# A nanobody against a DUF465 protein, substitution by substitution

The target is a DUF465 domain-containing protein from Desulfovibrionales.

Target sequence: MEQYELDLITKYGDQDPQIKELWEEHLSLERELERFANKPFLSPQEESQMKEIKKRKLAGKSKLQDLLEEYRKREA

Starting nanobody, numbered sequentially along the chain: QVQLQESGGGLVQAGGSLRLSCAASGRTFSRQSSGWFRQAPGKEREFVATVSGDGSSTVYADFVKGRFTLSRDNAKNMVYLQMNSLKPEDTAVYYCGADLFSSPSDKDDLYYYWGQGTQVTVSS

Computed backbone of the complex, before any changes:
């Protein structure tokens, strides 16, 4: 996340529950991925779980960025 | 960009007092909840106290209530933790954290910005 995006989250996130939910999910998924990063080996099931978490994180980040872009345009 | 710097840690005898300071950089800090977490060796980081961005709402961990007081001064971008009646069990590295949002939380995984920590050691 870029600094201008973090600033938008702070500015609008208290009043927009969608921003808050997407940001909090982003942090939660980051934390789950850290657990896999600390392992020397992953089972096939764990690799599948890690890939699914990465997909969810990317999708949620894209949704959050689209929403923040709408707020950025309003400031122009 | 918010950056956090703790200070005020040190060695103190049981029953003593310390005041921890967290200096923040950045113009958004006054909109962001901030507070203190601590981590003793071999333990998970635990919640101590947090305050809302405007200072109107404060939450304390049960073990701290009555001994510690959290305050903030948004004109100076500072958060303070006054620690009284210190016990050896309070020995830990104390971390200042800040969320992106104004509402306080006792969950460390919601805090995005962190300082480097300051050591508090309470001897018997």

Every structure and binding outcome here is a prediction from computer modelling, and none was measured.

## 1. S103Y

S103, in the nanobody's CDR3 loop, only grazed target D14 and K20. With S103Y, predicted affinity was essentially unaltered, and the starting design remained the baseline. Tyrosine grazed the same residues, suggesting that this position lay at the rim, with room to spare.

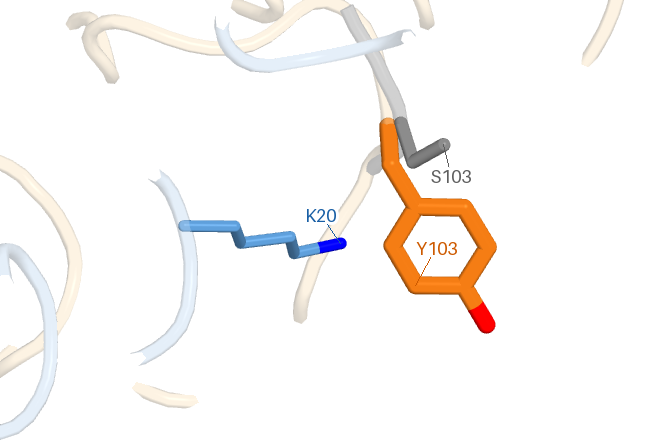
S103Y near target K20, with the old side chain gray, the new one orange and target residues blue. These views use one predicted model apiece and draw its polar contacts as dashes; the text follows the consensus of the predictions, so the two can differ.

## 2. S102Y

The neighboring S102 hydrogen-bonded to target D14 through both backbone and side chain. Carrying S102Y, the binder was severely impaired in predicted binding. No reliable pose emerged; tyrosine's hydroxyl probably reached too far out to replace serine's.

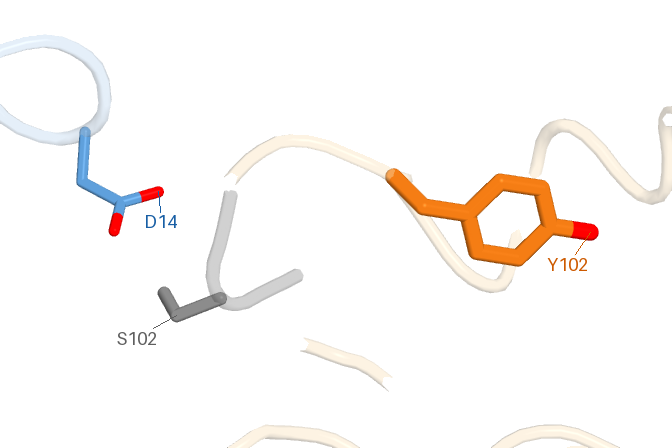
S102Y beside target D14, overlaid on the baseline pose.

## 3. S102R

Arginine replaced the same serine, the partner of target D14. In the S102R variant, the modelled hold on the target was far weaker. Its placement was uncertain, but opposite charge evidently could not substitute for a short, well-positioned hydrogen-bond donor.

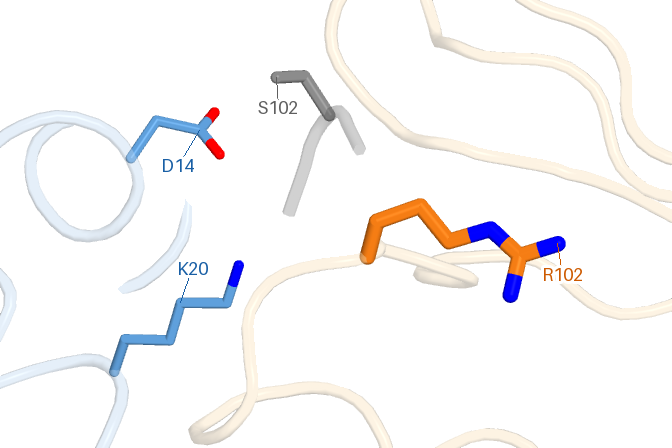
S102R with target D14 and K20, overlaid on the baseline pose.

## 4. Y112L

Y112, in CDR3, lay against target L6, W23 and L27. Y112L greatly destabilized the predicted complex. The model could not place the variant confidently; leucine, though hydrophobic, may have covered too little of the patch spanned by the ring.

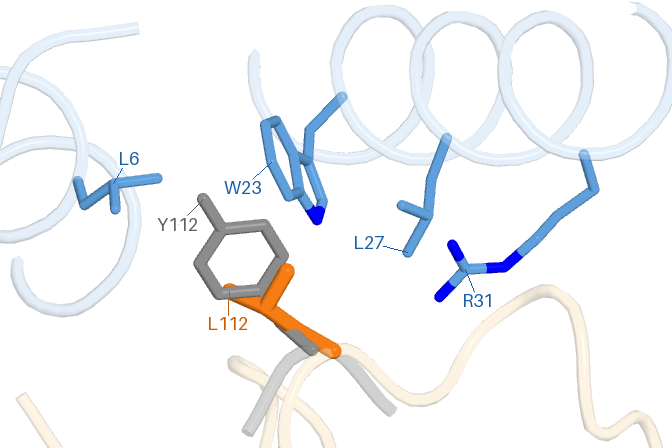
Y112L with target L6, W23, L27 and R31.

## 5. F101N

CDR3's F101 nestled among target I9, G13, K20 and W23. With F101N in place, predicted binding fell sharply, leaving no dependable pose. A small polar amide was probably a poor match for this largely nonpolar surface.

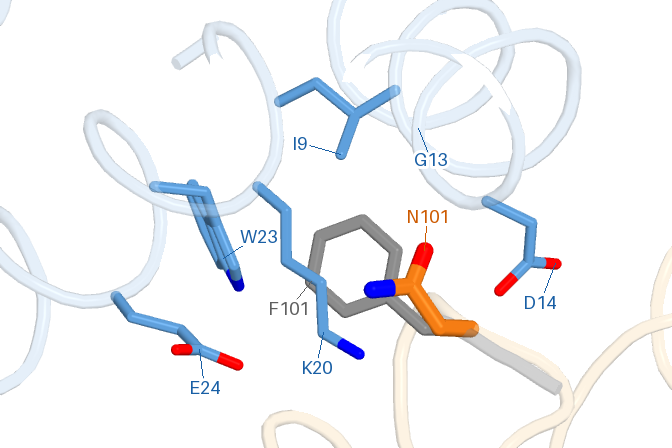
F101N near target I9, G13, K20 and W23, overlaid on the baseline pose.

## 6. F101V

Valine was next to replace the ring facing target I9, G13, K20 and W23. Following F101V, the target was expected to be bound far worse than by the baseline. The pose was again unresolved. Hydrophobicity alone seemed insufficient, perhaps because valine is short and branches next to the backbone.

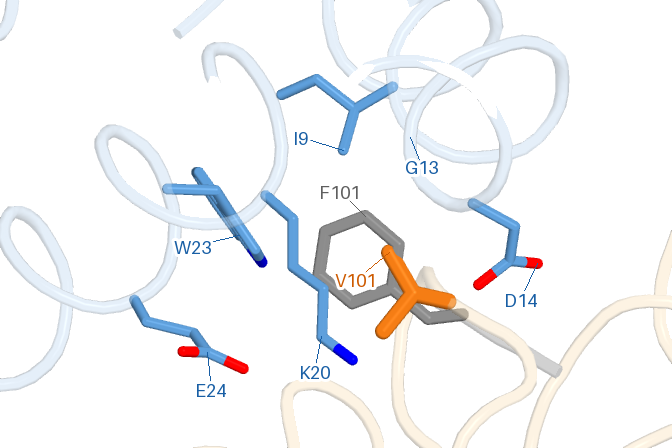
F101V amid target I9, G13, K20 and W23.

## 7. R31K

The binder's R31, in CDR1, rested against target T10. Predicted affinity for R31K was about the same, so the baseline stood. Lysine kept the contact, suggesting that either long, basic side chain could serve.

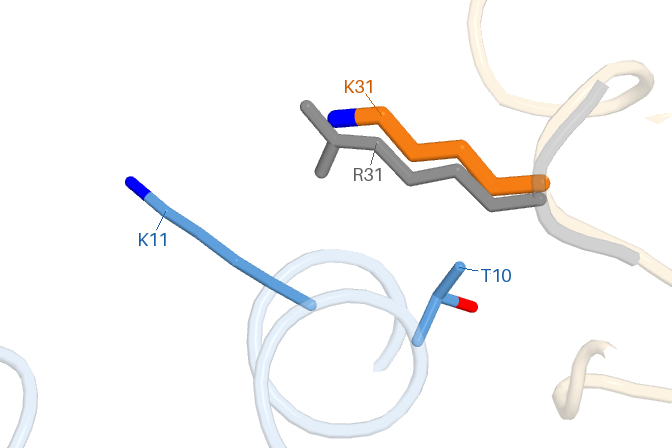
Binder R31K beside target T10 and K11.

## 8. R31H/L100V/S103W

Binder R31 touched target T10, while S103 brushed target D14 and K20. L100, in CDR3, contacted target I9 and W23 and made a backbone hydrogen bond to T10. Carrying R31H/L100V/S103W, the binder was heavily impaired in predicted binding and had no trustworthy pose. Shortening L100 could have cost hydrophobic contact, but the three effects could not be separated.

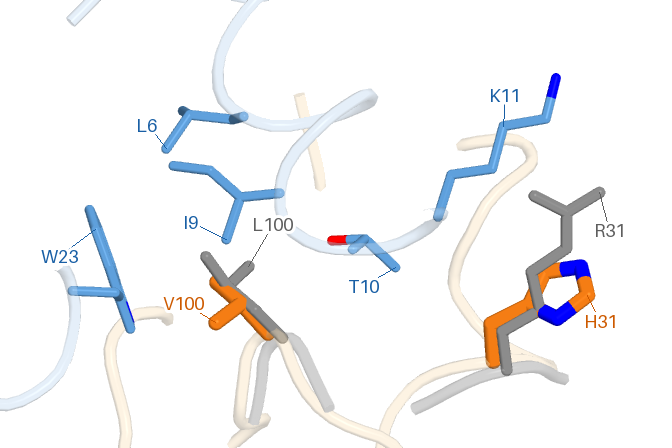
Binder L100V and R31H with target I9, T10, K11 and W23.

## 9. L110I

L110, in CDR3, leaned on target E24. In the L110I variant, the computed hold on the target was much weaker, with no well-defined pose. Isoleucine is leucine's isomer, so shape was the likely problem: its earlier branch may have disturbed the loop or its fit.

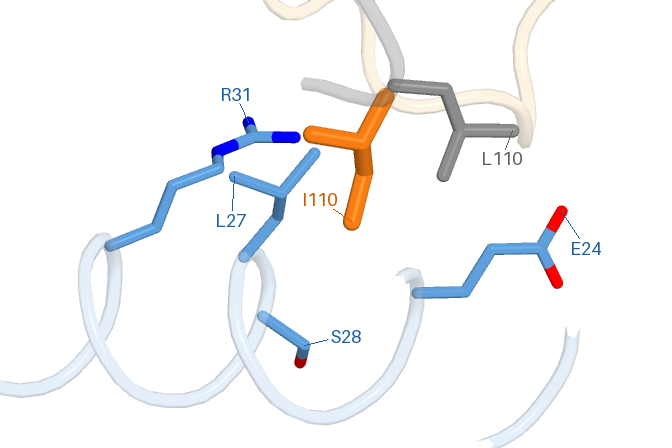
L110I with target E24, L27, S28 and R31.

## 10. L110Y

Tyrosine then replaced that leucine beside target E24. L110Y destabilized the predicted complex, though less drastically than isoleucine had. The binding geometry was uncertain, but the pair of results suggested that this site preferred leucine's particular shape.

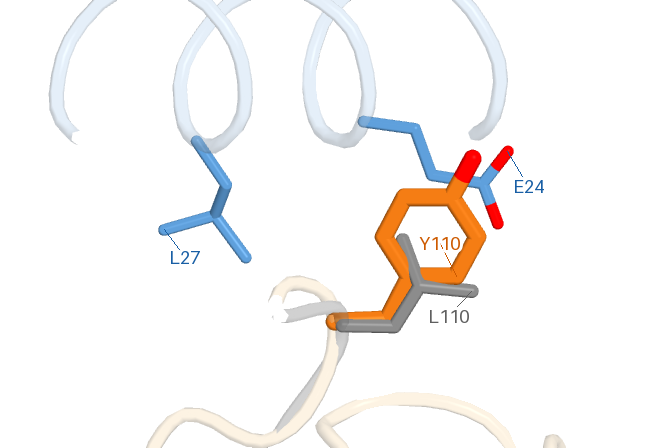
L110Y beside target E24 and L27.

## 11. G53A

G53, in CDR2, had no lasting contact with the target. With G53A in place, predicted binding rose, and this variant became the baseline. Alanine made no steady contact either, so the interface did not explain the gain. Replacing a flexible glycine may have steadied the loop.

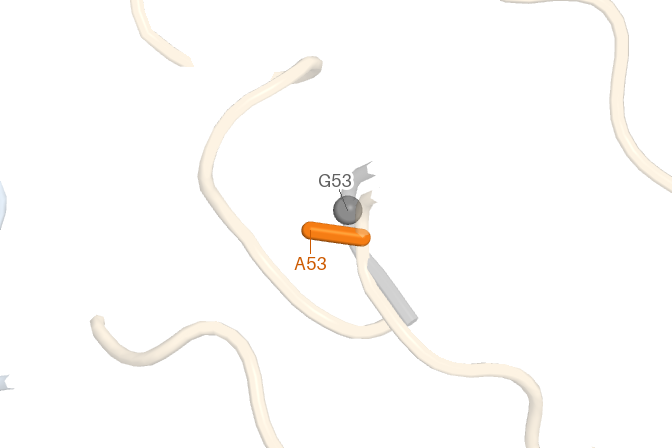
G53A, with no target residue close enough to draw.

## 12. D109T/L110I/Y112K

In CDR3, D109 touched target R31, L110 touched target E24, and Y112 covered target L6, W23 and L27. Following D109T/L110I/Y112K, the target was predicted to be bound far worse, with no credible pose. L110I had been damaging alone and might have sufficed, although losing the acid and the ring could have added to the cost.

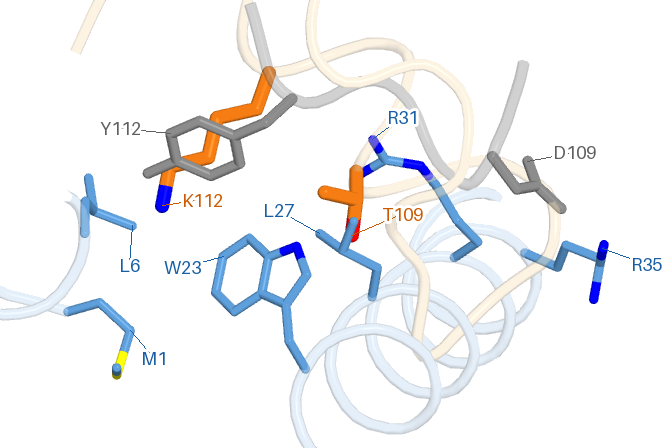
Y112K and D109T near target L6, W23, L27 and R31, overlaid on the baseline pose.

## 13. D99N/S103N/D108E

In CDR3, D99 and D108 lacked persistent target contacts, and S103 just brushed target D14. Predicted affinity for D99N/S103N/D108E improved, and all three joined G53A in the baseline. Their contacts were unchanged and offered no explanation. An effect on loop shape or charge was possible, but no single substitution could be credited.

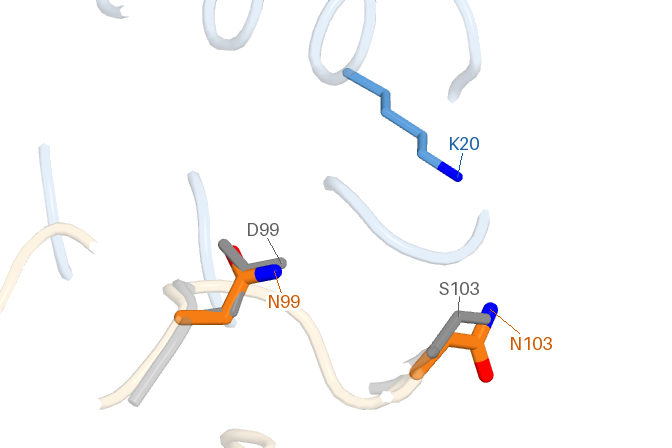
S103N and D99N, shown with target K20.

## 14. L100Y/S102T/D109G

Binder L100 engaged target I9, T10 and W23, S102 bonded to target D14, and D109 now formed a salt bridge with target R31. Carrying L100Y/S102T/D109G, the binder was greatly impaired in modelled binding. It could not be positioned with confidence. Crowding at 100 or 102, or loss of the salt bridge, might each have contributed.

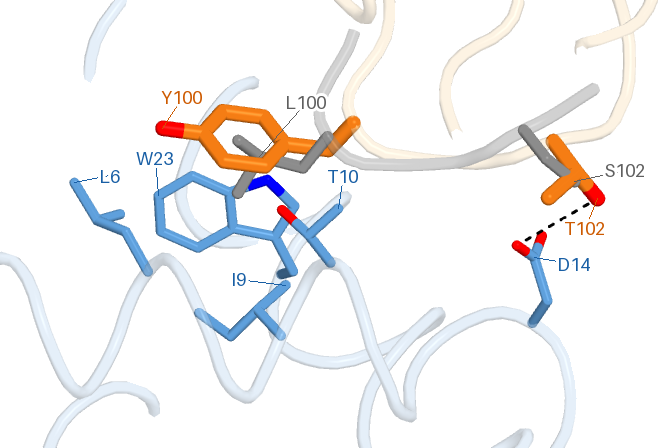
L100Y and S102T with target I9, T10, D14 and W23.

## 15. Q32L/D109E/L110Y

CDR1's Q32 touched and hydrogen-bonded to target T10, D109 paired with target R31, and L110 met target E24. In the Q32L/D109E/L110Y variant, the predicted hold on the target was weaker.

L32 still touched T10 but could not supply the hydrogen bond. Y110 stayed against E24, while E109 only skimmed target L27, S28 and R31. Binder E108 took over the salt bridge, but Y111 lost its backbone bond to target R31, and the binder's own R31 lost its contact and hydrogen bond with target K11. The new bridge apparently did not offset these changes, and L110Y had already been unfavorable alone.

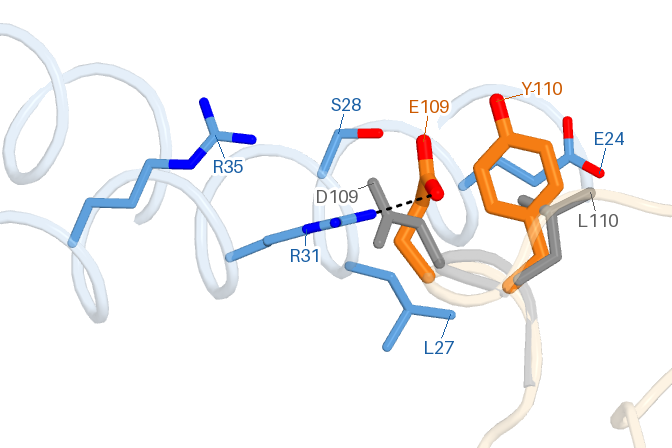
D109E and L110Y with target E24, L27, S28 and R31.

## 16. Y111H

Y111, in CDR3, hydrogen-bonded to target R31 through its backbone. Y111H strongly destabilized the computed complex, leaving the pose in doubt. Histidine has the same backbone, so that bond alone did not explain the loss; the tyrosine ring may have supported the loop.

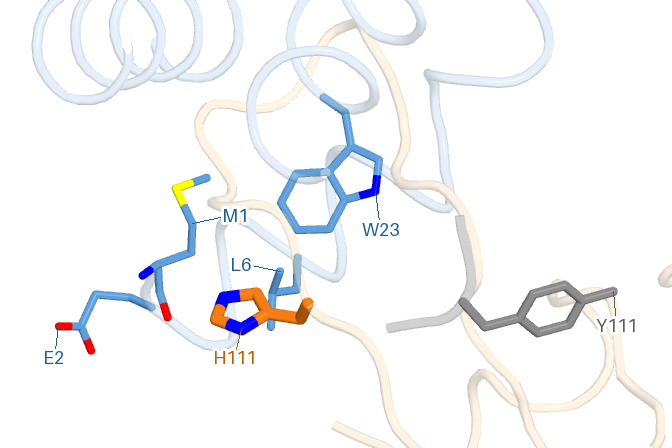
Y111H with target M1, E2, L6 and W23, overlaid on the baseline pose.

## 17. F101L

Binder F101 still sat among target I9, G13, K20 and W23. With F101L in place, predicted binding rose, and the substitution entered the baseline.

Leucine kept target I9, G13 and K20 and exchanged W23 for D14, while binder L100 gained target L6. The improvement came despite losing D109's salt bridge and binder R31's interactions with target K11. Longer than valine and less polar than asparagine, leucine may have filled the site while letting the loop settle better, although those two were tried on an earlier baseline.

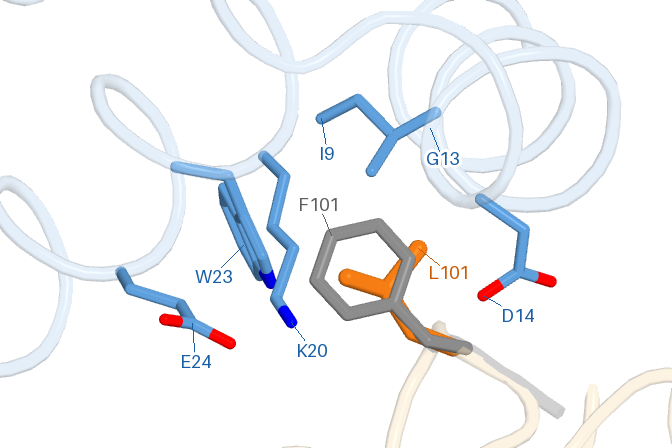
F101L amid target I9, G13, D14, K20 and W23.

## 18. S102I

Binder S102 retained its backbone and side-chain hydrogen bonds to target D14. Following S102I, the target was expected to be bound far worse. Isoleucine touched D14 and kept the backbone bond, but had no hydroxyl to offer. Binder R31 also lost target T10, and D109 lost a backbone bond to target R31. As with tyrosine and arginine, serine's compact polar fit was probably what was missing.

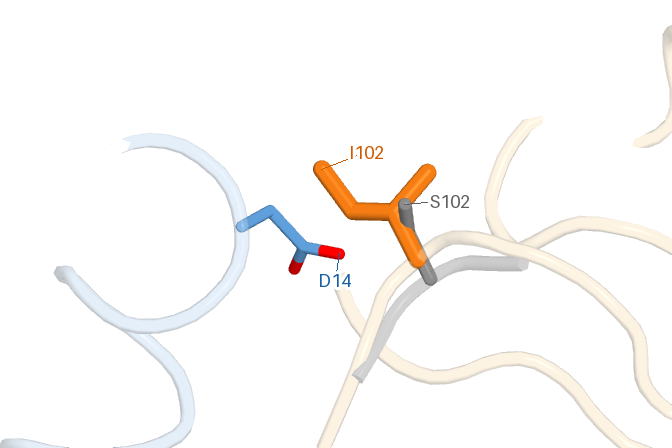
S102I beside target D14.

## What this target wants from a binder

The best design carried G53A/D99N/F101L/S103N/D108E. It had a confidently modelled interface and was predicted to bind far better than the starting nanobody.

Final sequence: QVQLQESGGGLVQAGGSLRLSCAASGRTFSRQSSGWFRQAPGKEREFVATVSADGSSTVYADFVKGRFTLSRDNAKNMVYLQMNSLKPEDTAVYYCGANLLSNPSDKEDLYYYWGQGTQVTVSS

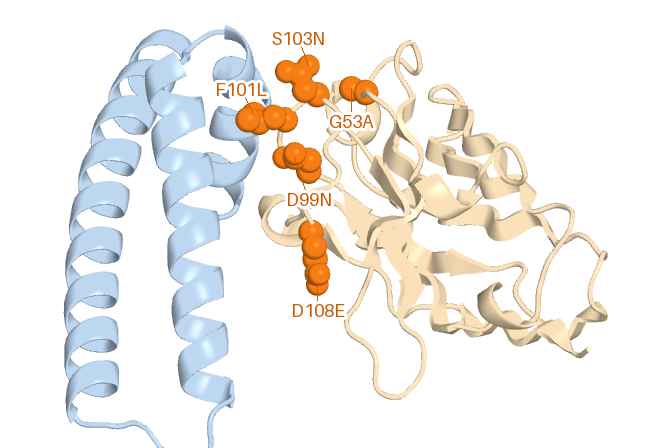
The final complex, with the target pale blue, the binder pale orange and substituted side chains as orange spheres.

The predictions favor a CDR3 that covers the nonpolar parts of the target's helices and anchors itself with hydrogen bonds. Binder L100 met target L6, I9 and W23, with a backbone bond to T10. Position 101 did best with leucine, facing target I9, G13, D14 and K20. They also favor serine at 102 for target D14, leucine at 110 against target E24, and tyrosine at both 111 and 112, the latter covering target L6 and W23.

Binder D109 and Y111 held target R31 through backbone bonds; D109's salt bridge appeared dispensable. In CDR1, T28, R31 and Q32 gathered around target T10, with Q32 supplying a hydrogen bond, and framework Q1 touched target Q3. Q32, L100 and D109 were changed only in combinations, so their individual requirements remain uncertain.

The predictions argue against asparagine or valine at 101, bulky replacements at 102, isoleucine or tyrosine at 110, histidine at 111 and leucine at 112. They allow more freedom at binder positions 31 and 103, and suggest that residues without steady target contact, such as alanine at 53, are worth exploring.